Researcher: How can a small helical binder grip a surface that mixes greasy and aromatic side chains with charges and exposed backbone? That is the problem on this face of bacterial GDP-mannose pyrophosphatase.

The target sequence is MEPKRPTTLSVSRKYEGDRISLRVDTARFGDGPEFEREIVEHPGSVVLIPITAEGRVLLIRQFRQSAETVLLEAPAGTMEPGENPESTARRELREEIGYSAGKLIPIGGSWVAPGYSTEYSYTYIATELEPDPLPADESEDIVVIEIELGDVHRLIIEGELEDQMTIAALLTAQHVYADYITTRTNQDK

The starting minibinder is MTVYEKYRDLPYEEFFAKVEEALENAETIDEKADAKKAAMLYLFDQDDSELSSIVMEILEKYRR

Modeller: The structures and changes in binding that follow all come from computation, with nothing measured. The site combines a sheet, including target I105, P106 and I107, with a helix carrying V176, D179 and Y180. The binder meets it mainly through its third and fourth helices.

Researcher: What does R8M do, in the loop after the binder's first helix?

Modeller: R8M is predicted to be beneficial. Methionine lies against target Q187 as arginine does, but without the charge. Elsewhere, binder L41 gains contact with target V176, and binder D45 packs against and hydrogen-bonds to target Y180, so the benefit may be indirect. This variant becomes the running best.

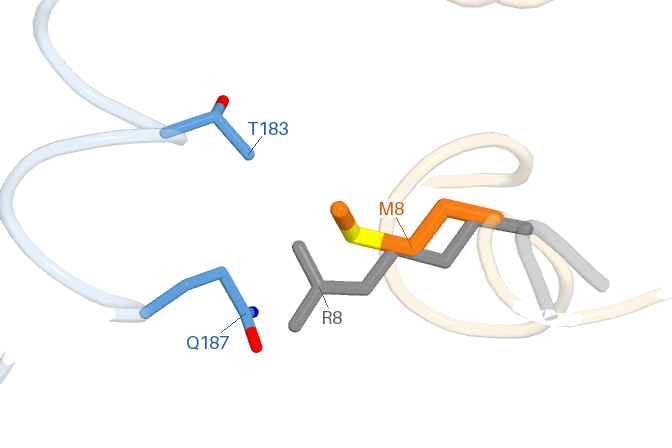
R8M near target T183 and Q187, with the old side chain gray, the new one orange and target residues blue. In every panel, a dashed line is a polar contact in that particular model; only those that persist from model to model count as bonds in the text.

Researcher: And K37R in the third helix, with E60Q in the fourth?

Modeller: The pair is predicted to be deleterious. Arginine keeps lysine's salt bridge to target D179 but loses the packing there and the hydrogen bond to H175. Q60 rests on target Y122, which glutamate only grazes. Lysine may fit better, though the two effects cannot be separated.

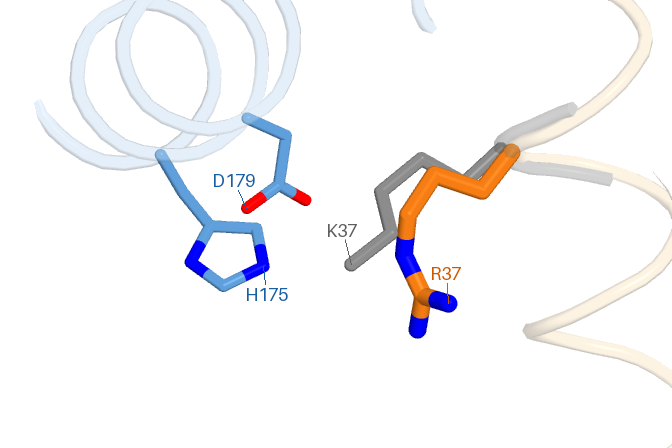
K37R beside target H175 and D179.

Researcher: What about Y4H in the first helix, with D45I in the third?

Modeller: Together they are predicted to be strongly deleterious. In the running best, Y4 leans on target T183, and D45 makes a hydrogen bond to Y180 that isoleucine cannot. The variant has no reliable docked arrangement, so its own contacts are unknown.

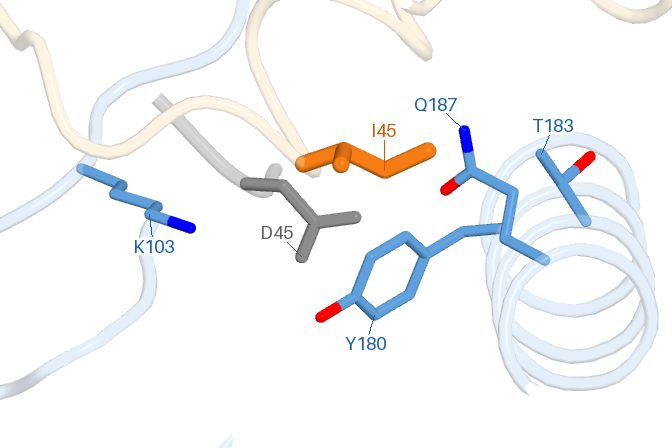
D45I with target K103, Y180, T183 and Q187.

Researcher: How does F44V fare, also in the third helix?

Modeller: It is predicted to be highly deleterious. The F44 ring nestles among target I105, I125, V176, Y177 and Y180, bridging sheet and helix. Valine is probably too short to fill that space, and the binder cannot be placed with confidence.

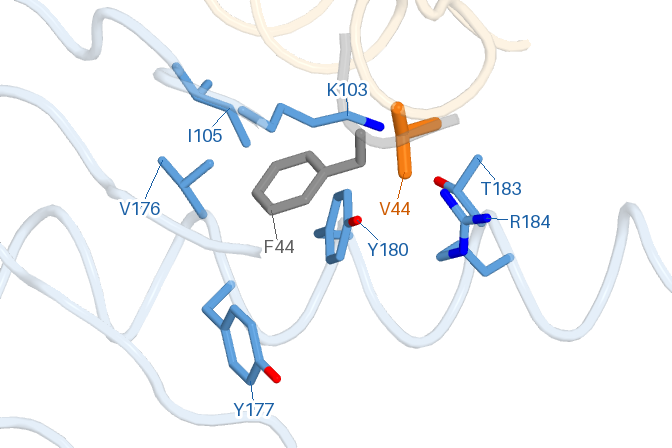
F44V among target I105, V176, Y177 and Y180.

Researcher: And F44Y?

Modeller: This substitution, too, is predicted to be strongly deleterious, again without a dependable pose. Tyrosine adds only a hydroxyl, which suggests that the pocket lacks either room or a hydrogen-bonding partner for it.

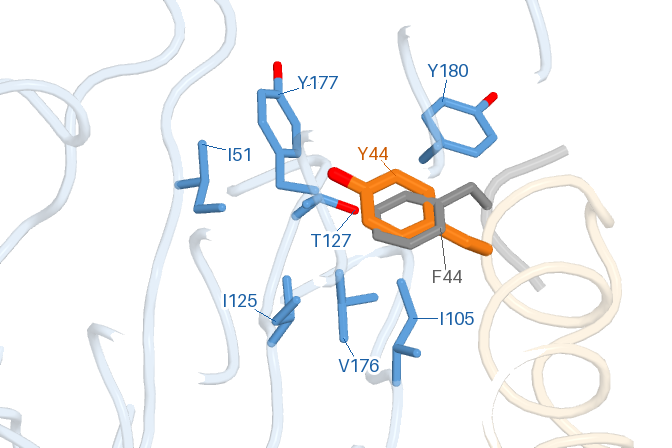
F44Y with target I105, I125, T127, Y177 and Y180.

Researcher: What comes of L43F, with Q46Y in the loop after that helix?

Modeller: The combination is predicted to be markedly deleterious. Where leucine touches target I105, F43 also reaches L104 and P106. Y46 retains glutamine's backbone hydrogen bond to target K103. These contacts do not explain the setback.

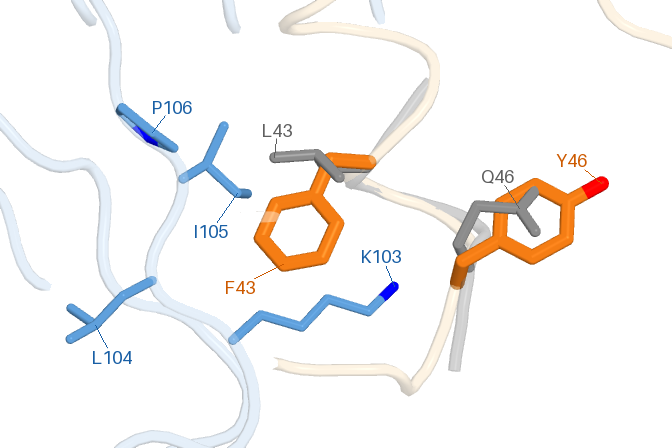
L43F and Q46Y along target K103, L104, I105 and P106.

Researcher: And L43A, with M56Q in the fourth helix?

Modeller: That variant is predicted to be deleterious by a wide margin. Alanine still touches target I105, while Q56 keeps methionine's contacts with P106 and Y122 but loses Y124. Binder D45 also lets go of target Y180, and L41 of V176. Less nonpolar surface against the sheet is a plausible cause.

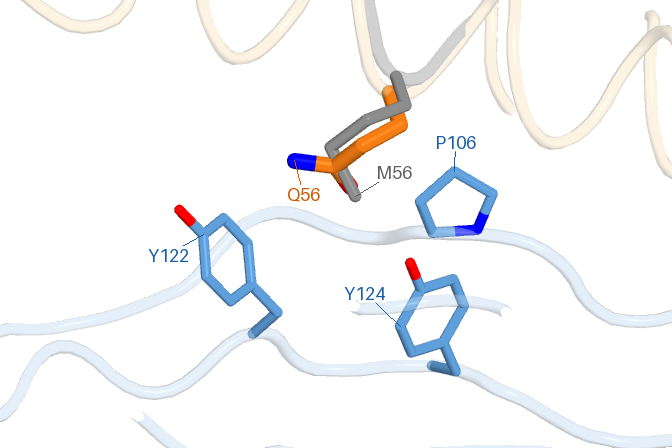
M56Q beside target P106, Y122 and Y124.

Researcher: What does R63W do, near the binder's C-terminus?

Modeller: Tryptophan there is predicted to be deleterious. Arginine lies against target Y120, whereas the indole settles on G108. A flexible, positively charged side chain may suit that tyrosine better.

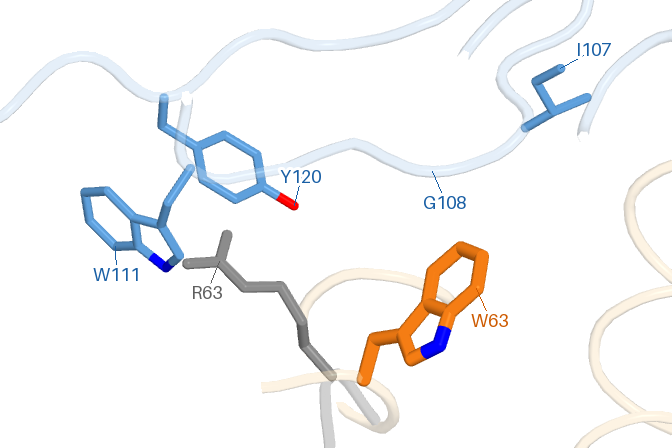
R63W near target I107, G108, W111 and Y120.

Researcher: And M40N, in the third helix?

Modeller: M40N is predicted to be severely deleterious. Methionine packs between target I107 and V176, and with asparagine no trustworthy pose emerges. A short polar amide is probably a poor match for those hydrocarbon side chains.

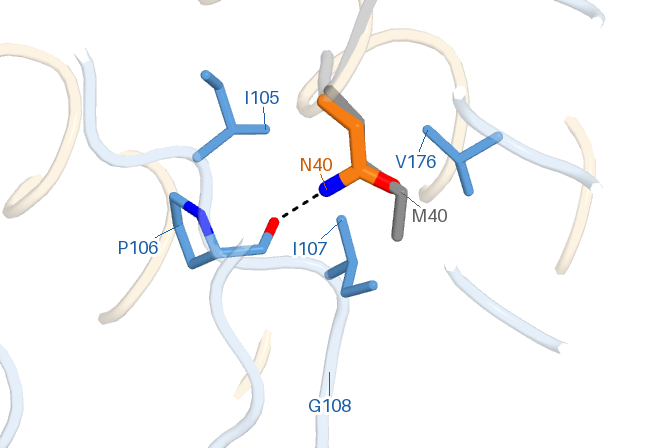
M40N near target I105, P106, I107 and V176.

Researcher: What about E5Y in the first helix, with M40Q and L41R?

Modeller: The trio is predicted to be strongly deleterious, and the binder's placement is uncertain. E5 only brushes target T183, but M40 covers I107 and V176, and L41 meets V176, D179 and Y180. Making both nonpolar residues polar may be the trouble, although no substitution is isolated.

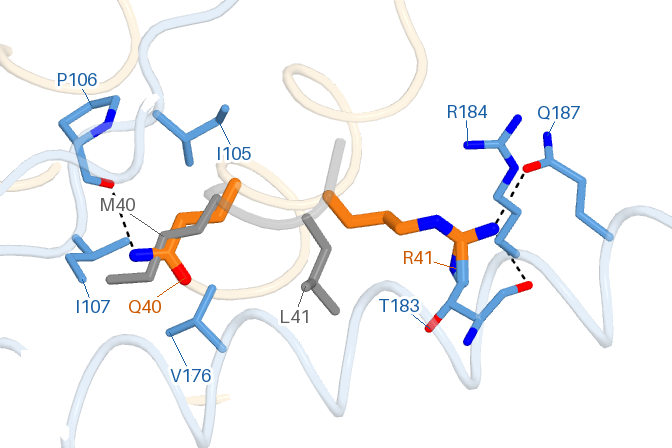
M40Q and L41R with target I107, V176, T183 and R184.

Researcher: And F44L with D45E?

Modeller: These are predicted to be very deleterious together. Leucine keeps the backbone hydrogen bond to target K103 and touches I105 and Y180, but loses I125, V176 and Y177. E45 reaches target R184 while giving up aspartate's hydrogen bond to Y180. An underfilled pocket would agree with F44V, though glutamate may contribute.

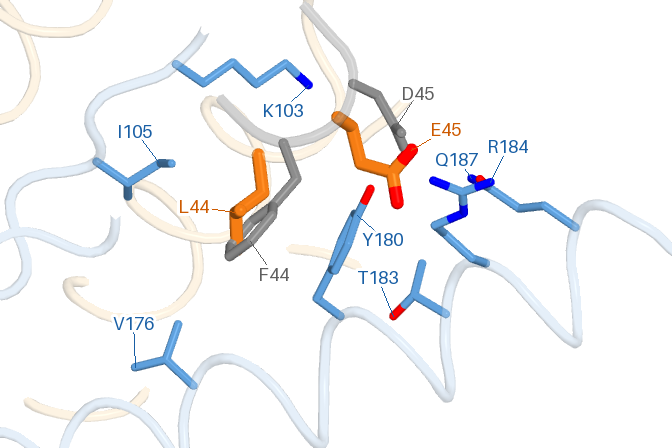
F44L and D45E with target K103, I105, V176, Y180 and R184.

Researcher: How about L41F with M56W?

Modeller: This pairing is predicted to be beneficial. F41 stays on target D179 and Y180, although both it and F44 lose V176. W56 keeps P106 and Y122 and trades Y124 for P85, while binder Y4 gains a hydrogen bond to target R184. Rings often pack well against proline and tyrosine, which may explain the gain. Both substitutions enter the running best.

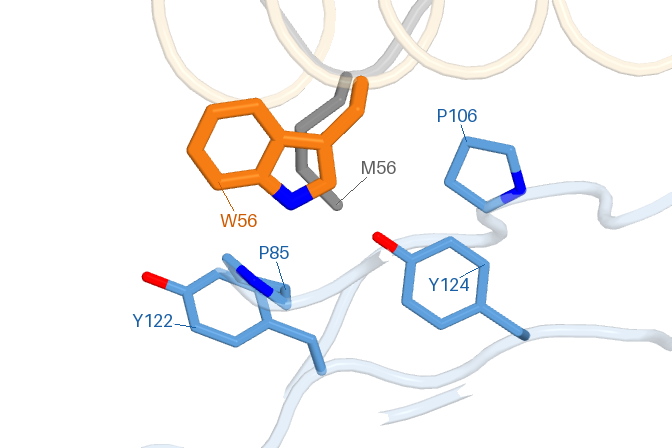
M56W among target P85, P106, Y122 and Y124.

Researcher: What happens with Y4F, L43V and W56F?

Modeller: The three together are predicted to be beneficial. F4 keeps target T183 but loses tyrosine's packing and hydrogen bond with R184, which binder D45 now touches. V43 holds I105 and releases P106, and F56 has the same partners as tryptophan. The contacts give no clear reason for the improvement. All three carry forward.

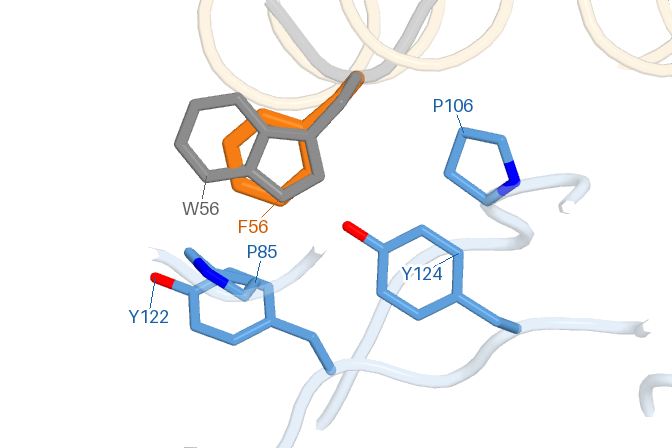
W56F with target P85, P106, Y122 and Y124.

Researcher: And V43Y?

Modeller: On its own, it is predicted to be deleterious. Valine touches only target I105, whereas tyrosine adds K103 and L104 and hydrogen-bonds to the L104 backbone. The extra contacts do not account for the result, but together with the L43F variant it hints that a ring is too bulky here.

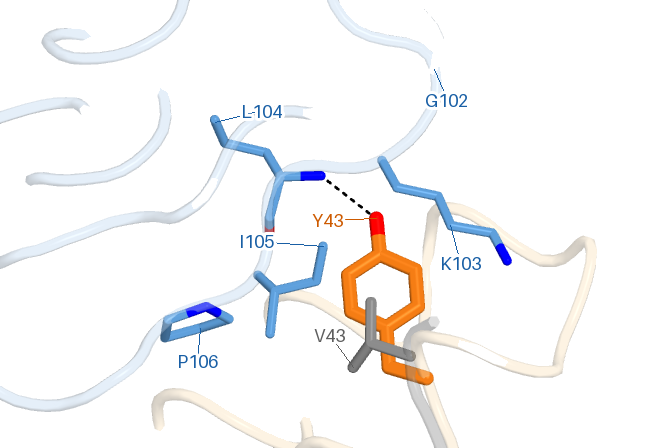
V43Y along target K103, L104, I105 and P106.

Researcher: What about F44Y with R63L?

Modeller: That combination is predicted to be strongly deleterious. Y44 stays against target I105, Y177 and Y180 but loses I125. L63 makes no lasting contact, forfeiting arginine's packing and hydrogen bond with target Y120, which binder R64 now touches. Binder K37 also loses its bond to target H175. The earlier F44Y result suggests that the hydroxyl bears some of the blame.

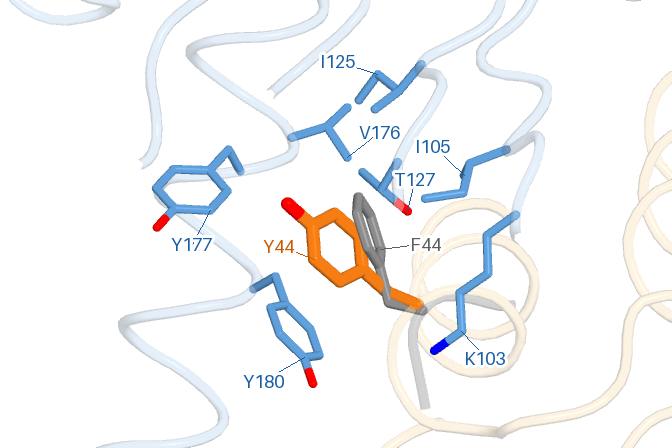
F44Y among target I105, I125, Y177 and Y180.

Researcher: Which design comes out best overall?

Modeller: The one carrying Y4F, R8M, L41F, L43V and M56F relative to the start. It is predicted to bind far better, with a confidently modelled interface.

Its sequence is MTVFEKYMDLPYEEFFAKVEEALENAETIDEKADAKKAAMFYVFDQDDSELSSIVFEILEKYRR

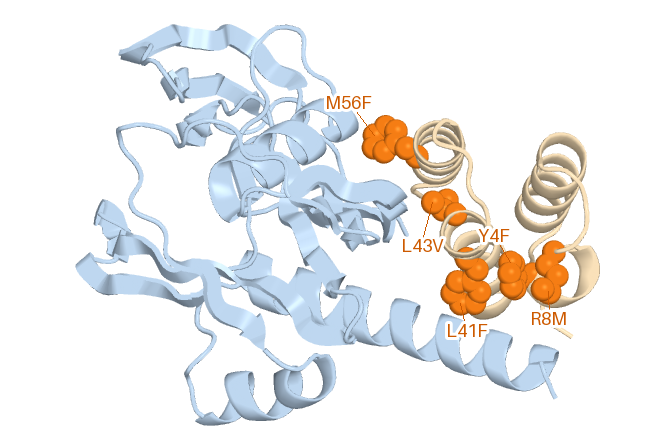
The final complex, with the target pale blue, the binder pale orange and side chains that differ from the start as orange spheres.

Researcher: So what does this target want from a binder?

Modeller: The predictions favor a nonpolar core: binder F44 between the target's sheet and helix, and M40 against target I107 and V176. They also favor rings at binder 41, by target Y180, and 56, by target P85, P106 and Y122, with a modest aliphatic residue at 43, though those preferences rest largely on combined substitutions.

Around that core, the favored design has binder M8 on target Q187, K37 bonded to H175 and D179, D45 to Y180 and R184, and R63 to Y120. The predictions argue against shrinking F44 or adding a hydroxyl to it, polar residues at 40, rings at 43 and replacing R63 with a hydrophobic side chain.